The target was acyl carrier protein from Lachnospiraceae.

Target sequence: MCNLEKYDEIFVDVFSIEEKNLNENIVRGAVKDWDSLGHVKLITTIEDVFNIMFDTEDILEFDSYDKGKEILKKYNITV

Starting minibinder sequence: SVVAEYDSREEDDDVIFSALAVIKFDPNTGLYRVYLIRVIFDKHTGLAEEDLKVFDIGVDSEDDLPTMAELLEGFN

Backbone model:
């Protein structure tokens, strides 16, 4: 699977949302299951799938689908 | 990789206290990273407050990892 497919599958699995709905509107506060538990599950799953460890600041700044793509560039992962 | 997950739940007449700790070993630093979540749900208002702390700890092995109670005390 390519990086984008892996990234999208994580969001689908963690938040139980449809892949076709993954866009700029997927932000914390607008996603029902994106509370702190969902956030930790999202972050740790991304770290495991891409074999990285986010800096603590990046974990806190990761507040949307689009922001997550931007943050992953710091770790040389293009999605 | 996640090496430990702890949870706790306590409830009285007014609130529900929930906590979750996820601990991962970071092979690059040799430290254990803790993702600690606390949630307080107010039964009277129906509102919740939550807090997430992310921090690293240095222990010699998984056998020396703190318990949930120790993590919650350190959160104060």
């Amino acid at each position: 699977m390519c990086n984008l497919e892996k990234y999208d599958e994580i969001f689908v699995d963690v938040f139980s949302i449809e892949e076709k709905n993954l866009n700029e509107n997927i932000v914390r506060g607008a996603v029902k299951d994106w509370d702190s538990l969902g956030h930790v599950k999202l972050i740790t799953t991304i770290e495991d799938v891409f074999n990285i460890m986010f800096d603590t600041e990046d974990i806190l700044e990761f507040d949307s689908y689009d922001k997550g793509k931007e943050i992953l560039k710091k770790y040389n992962i293009t999605v | 990789s996640v090496v430990a997950e702890y949870d706790s739940r306590e409830e009285d007449d007014d609130v529900i206290f929930s906590a979750l700790a996820v601990i991962k070993f970071d092979p690059n630093t040799g430290l254990y990273r803790v993702y600690l979540i606390r949630v307080i749900f107010d039964k009277h208002t129906g509102l919740a407050e939550e807090d997430l702390k992310v921090f690293d700890i240095g222990v010699d092995s998984e056998d020396d990892l703190p318990t949930m109670a120790e993590l919650l005390e350190g959160f104060n």

All structures and effects described here are a structural model's predictions, plausible but untested by experiment.

The first mutant carried R33Q and L52N and was, by the model, far less likely to bind than the starting design. On strand 3 of the binder, Arg33 had rested against the target's Met53 and hydrogen-bonded to its Phe54 backbone, while Leu52 on strand 4 had covered target Val40. The mutant could not be placed reliably, so the cost of shortening the arginine could not be separated from that of making position 52 polar. The starting sequence remained the working design.

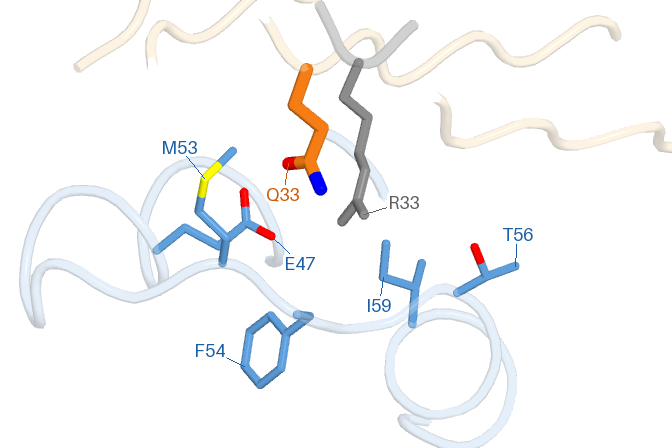
R33Q is shown near target Glu47, Met53 and Phe54, with the old side chain gray, the new one orange and target residues blue. Only one of the repeated predictions is pictured each time, with dashes for its possible hydrogen bonds; only those that persist from model to model count as bonds in the text.

Combining R33L, Y35L and E50T was predicted to destabilize the complex severely. The binder's Tyr35 had lain across target Val40 and Thr44 and hydrogen-bonded to Glu47, while its Glu50 had hydrogen-bonded to target Ser36. No dependable structure emerged, but leucine side chains cannot form the hydrogen bonds of Arg33 or Tyr35, which may have contributed.

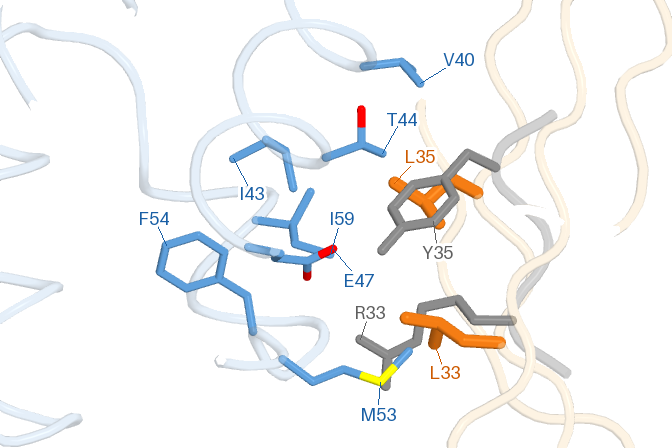
Y35L and R33L are shown with target Val40, Thr44, Glu47 and Met53.

With K24T, Y35F and I37T, the model rated binding less likely. Binder Thr24 still touched target Thr44 but lacked the lysine's salt bridges to Glu47 and Asp48. Binder Phe35 reached target Ile43 and Ile59 but had no hydroxyl for Glu47. Binder Thr37 added a hydrogen bond to target Ser36, while binder Leu52 lost its contact with target Val40. The lost bonds to the acidic pair may have outweighed the gains.

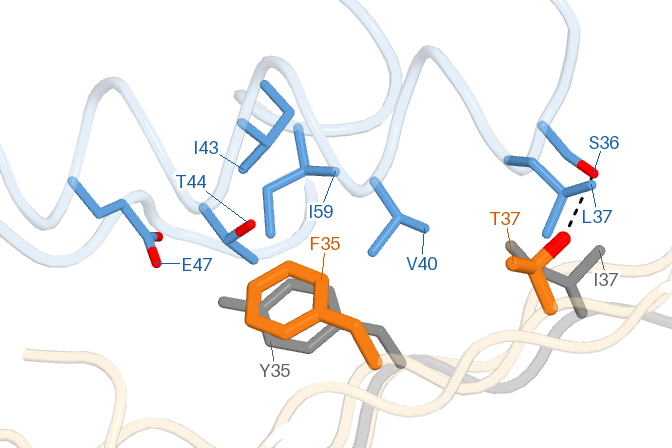
Y35F and I37T appear beside target Ser36, Leu37, Val40 and Glu47.

The replacements L20N and D26K were predicted to destabilize the complex. On strand 2, Leu20 had contacted target Leu37 and Asp26 had contacted target Met53, but neither new side chain found a lasting partner. The binder shifted, bringing its Ile23 and Phe25 onto the target and breaking the salt bridge from its Lys24 to target Glu47. Asparagine was probably a poor match for the target's nonpolar leucine, although D26K may have shared responsibility.

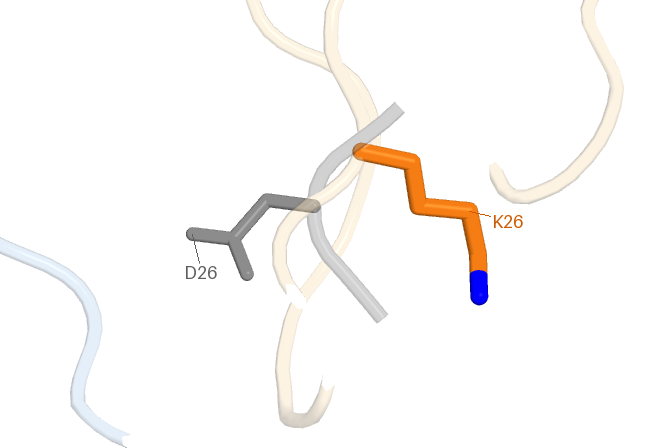
D26K is shown with the old binder laid onto the new pose and no target residue near enough to draw.

A mutant bearing D7Y and K24M was more likely to bind, by the model. On strand 1, Asp7 had made no consistent contact, whereas Tyr7 lay against target Leu37, a suitable partner for an aromatic ring. Binder Met24 gave up the salt bridges but stayed against target Thr44, Glu47, Asp48 and Met53. Elsewhere, binder Val2 met target Asp48 and binder Glu5 paired with target Lys41, although some contacts on strands 2 and 3 lapsed. Recruiting strand 1 plausibly explained the gain, and both replacements entered the working design.

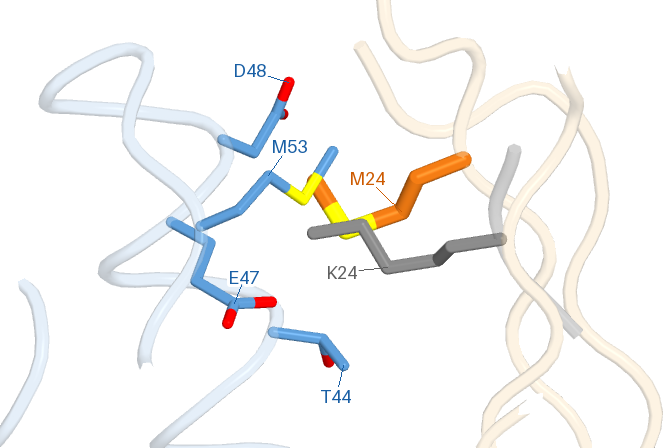
K24M is shown among target Thr44, Glu47, Asp48 and Met53.

Adding V2T, A19R and L52K made binding much less likely in the model. Binder Val2 had touched target Asp48 and formed a backbone hydrogen bond to it. Binder Ala19 had only grazed target Leu37, as Leu52 had grazed target Val40 and Ile59. New charges near these nonpolar residues may have been costly, but the mutant's placement was too uncertain to tell.

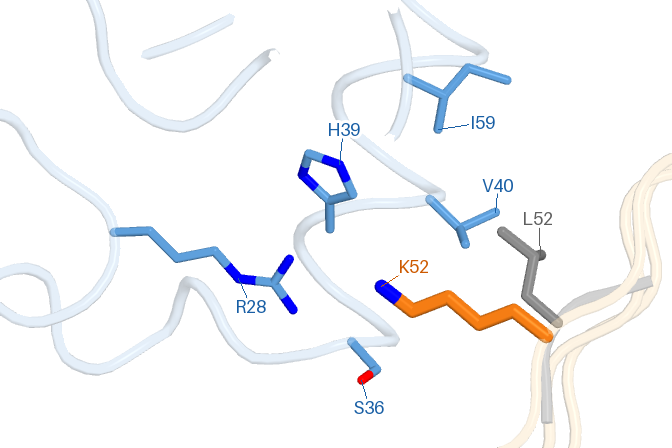
L52K is shown near target His39, Val40 and Ile59.

For S1D with I37R, the prediction was a greatly destabilized complex. The binder's Ser1 had scarcely reached target Asp48, whereas its Ile37 had sat against target Ser36, Leu37 and Val40. A long, charged arginine on that mostly nonpolar patch seemed the likelier cause, though there was no trustworthy structure to confirm it.

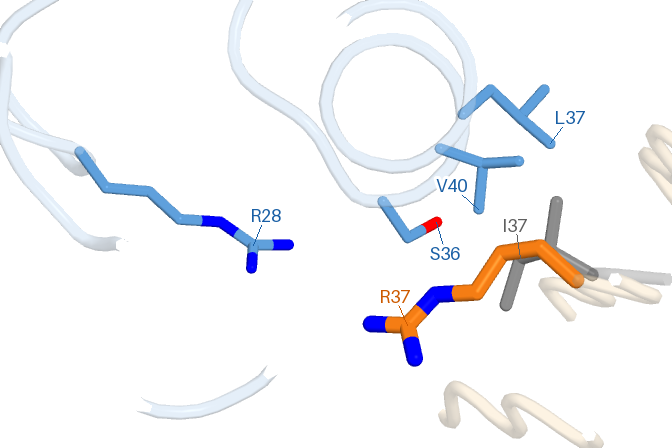
I37R appears with target Arg28, Ser36, Leu37 and Val40.

The pair Y7I and P27L lowered the modelled likelihood of binding. Binder Ile7 failed to maintain the tyrosine's contact with target Leu37, and loop residue Leu27 lost the proline's faint touch on target Asn51. Isoleucine may have lacked the reach of the ring, although an effect of the altered loop could not be excluded.

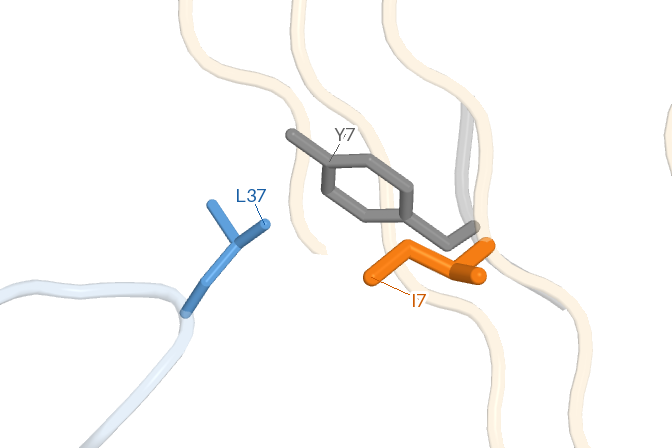
Y7I is shown with target Leu37.

Together, E5D and L52I were predicted to destabilize the complex strongly. Binder Glu5 had formed a salt bridge with target Lys41, and binder Leu52 had lain at the edge of target Val40 and Ile59. One replacement shortened an acid and the other moved a branch point, yet the model found no convincing arrangement. The earlier contacts did not explain so large an effect.

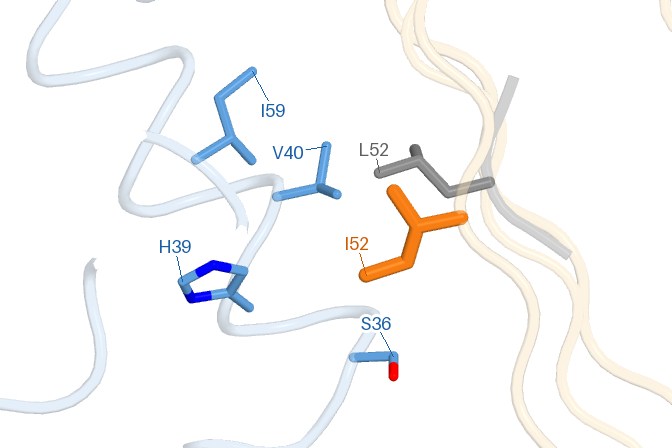
L52I is drawn beside target Ser36, His39, Val40 and Ile59.

The mutant with M24L, R33L and Y35W was far less likely to bind, according to the model. Binder Met24 and Tyr35 had both rested on target Thr44 and Glu47, while binder Arg33 had only brushed target Met53 and Phe54. Tryptophan is bulkier than tyrosine and lacks its hydroxyl, and leucine is less flexible than methionine. Either might have spoiled the fit, but the new contacts could not be established.

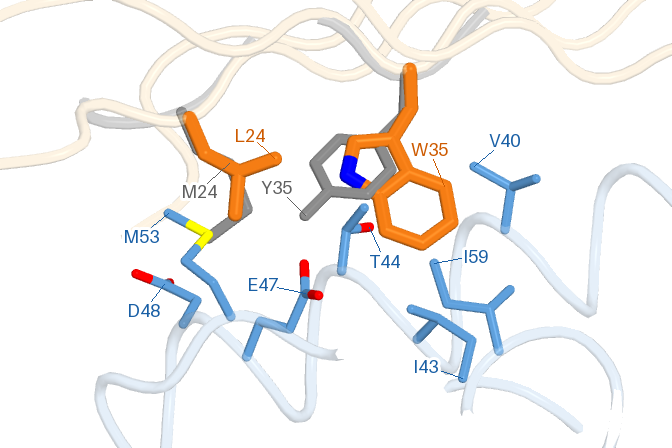
Y35W and M24L are shown near target Thr44, Glu47 and Met53, with the mutant laid onto the earlier design's pose.

Introducing F25L and E50R sharply destabilized the predicted complex. The binder's Phe25 had made only marginal contact with target Met53, while its Glu50 had hydrogen-bonded to target Ser36. The charge reversal also exchanged a hydrogen-bond acceptor for a donor, which may have suited this site poorly. Without a reliable structure, an effect of F25L remained possible too.

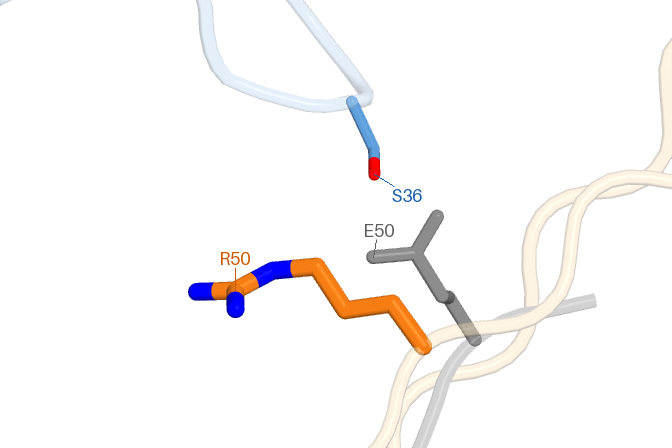
E50R is shown with target Ser36.

The combination of I37A, V39R and L52Y was predicted to stabilize the complex. Despite its size, binder Ala37 kept the contacts with target Ser36, Leu37 and Val40. Binder Arg39 traded the valine's contact with target Leu37 for a salt bridge to Asp35. Binder Tyr52 lay against target Ser36, His39 and Leu60, where leucine had hardly engaged the surface, and binder Arg33 regained its hydrogen bond to target Phe54. Charge pairing and a broader ring, perhaps given room by alanine, could each have helped. All three replacements joined the working design.

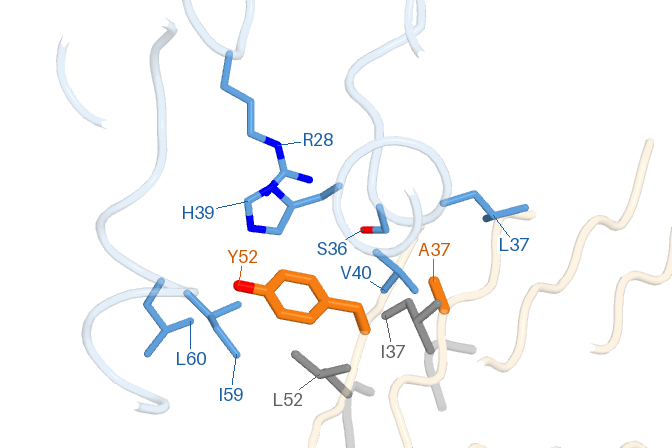
I37A and L52Y appear among target Ser36, Leu37, His39, Val40 and Leu60.

By the model, L20A with R38M left the design much less likely to bind. Binder Leu20 had spanned target Leu37, Val40 and Lys41, but alanine reached only Leu37. Binder Met38 made a backbone hydrogen bond to target Ser36, which the arginine had only skimmed, while binder Glu50 lost a hydrogen bond to that serine. Reduced nonpolar coverage at position 20 was a reasonable explanation, consistent with the earlier mutant containing L20N.

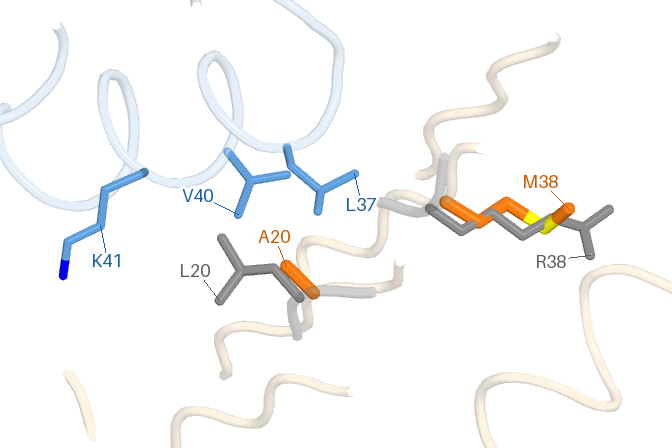
L20A and R38M are shown with target Leu37, Val40 and Lys41.

The replacements M24F, R38K and E50L brought a large predicted destabilization. Binder Met24 had fitted among target Thr44, Glu47, Asp48 and Met53, and binder Arg38 had been peripheral. Binder Glu50, although close to the like charge of target Asp35, had hydrogen-bonded to both the side chain and backbone of Ser36. Leucine could supply neither bond, and a rigid ring might have crowded position 24, but the model left the binding geometry unresolved.

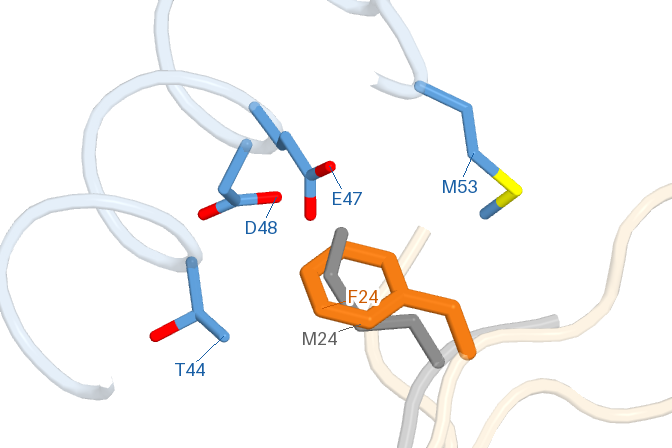
M24F is drawn among target Thr44, Glu47, Asp48 and Met53.

A mutant containing V2P, R33E and D51T was judged by the model far less likely to bind. The binder's Val2 had touched target Asp48, its Arg33 had engaged target Met53 and Phe54, and its Asp51 had just reached target Ser36. Proline can disrupt a strand, and Glu33 might have been repelled by target Glu47. Both ideas remained conjecture, since no credible complex was obtained.

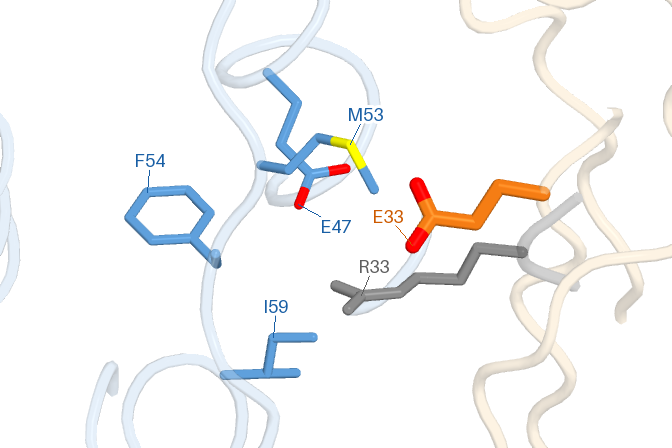
R33E is shown near target Glu47, Met53, Phe54 and Ile59.

With V2R and M24K, binding became more likely in the model. Where valine had simply touched target Asp48, binder Arg2 formed a salt bridge to it and a hydrogen bond to target Thr44. The restored binder Lys24 paired with target Glu47 and Asp48, hydrogen-bonded to the Thr44 backbone and still contacted Met53. Positive charge around the acidic pair apparently outweighed the loss of the salt bridge between binder Glu5 and target Lys41. This mutant became the working design.

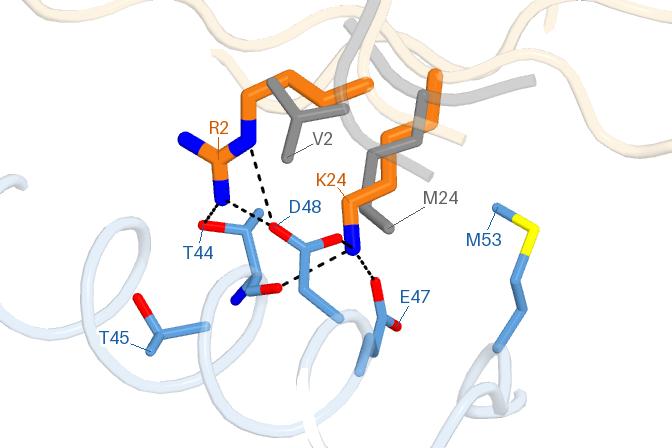
M24K and V2R appear beside target Thr44, Glu47, Asp48 and Met53.

The set R2M, D26E and Y52I left the predicted stability about unchanged. Binder Met2 lost the arginine's polar bonds and only brushed target Asp48, while binder Glu26 stayed on target Met53. Binder Ile52 still touched target Ser36, His39 and Val40, but lacked the tyrosine's hydrogen bond to His39 and its reach to Ile59 and Leu60. Hydrogen bonds to target Ser36 were also lost. Gains elsewhere may have compensated, including the renewed pairing of binder Glu5 with target Lys41. These replacements were not kept.

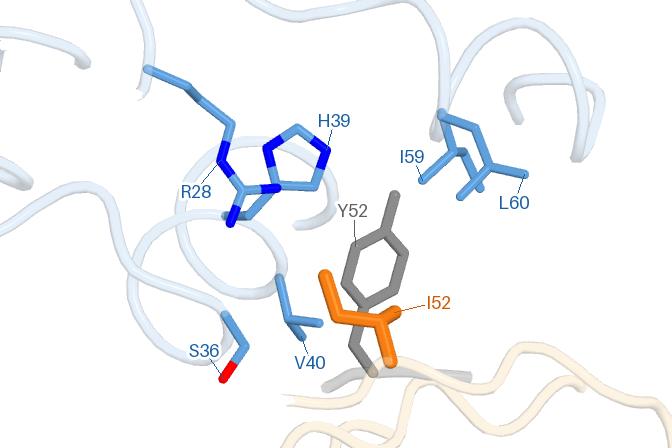
Y52I is shown with target Ser36, His39, Val40, Ile59 and Leu60.

The best design therefore differed from the start by V2R, D7Y, I37A, V39R and L52Y. By the model, it was far more likely to bind, and its interface was predicted with confidence.

Final sequence: SRVAEYYSREEDDDVIFSALAVIKFDPNTGLYRVYLARRIFDKHTGLAEEDYKVFDIGVDSEDDLPTMAELLEGFN

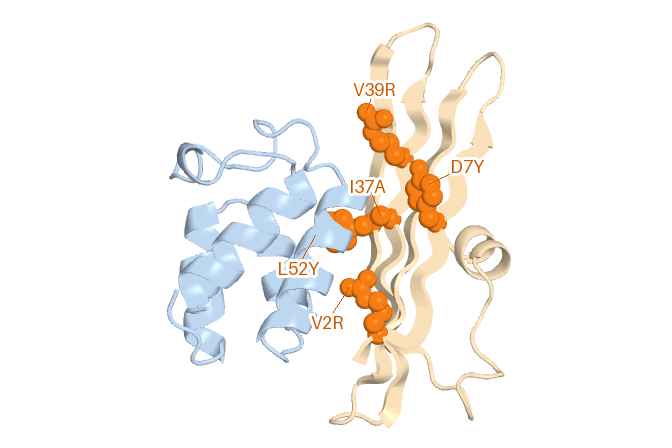
The whole final complex is shown with the target pale blue, the binder pale orange and side chains that differ from the start as orange spheres.

The predictions favored a binder with a nonpolar center and complementary charges at either end. Over target Leu37 and Val40, they favored an aromatic ring at binder position 7, a full-sized leucine at 20 and a nonpolar residue at 37, where alanine sufficed. Binder Arg39 matched target Asp35 at one end, and binder Arg2 and Lys24 matched the target's Glu47 and Asp48 patch at the other, although methionine was tolerated at 2 or 24. The favored design also retained the hydrogen-bonding Arg33, Tyr35 and Glu50, facing target Phe54, Glu47 and Ser36 respectively. Binder position 52 suited tyrosine against target His39, with isoleucine acceptable in one combination.

Changes to avoid, by these predictions, included a small or polar residue at binder position 20, arginine at 37, asparagine or lysine at 52, and the replacements tried at 33, 35 and 50. Because every mutant carried several replacements, each of these preferences was an inference from combinations.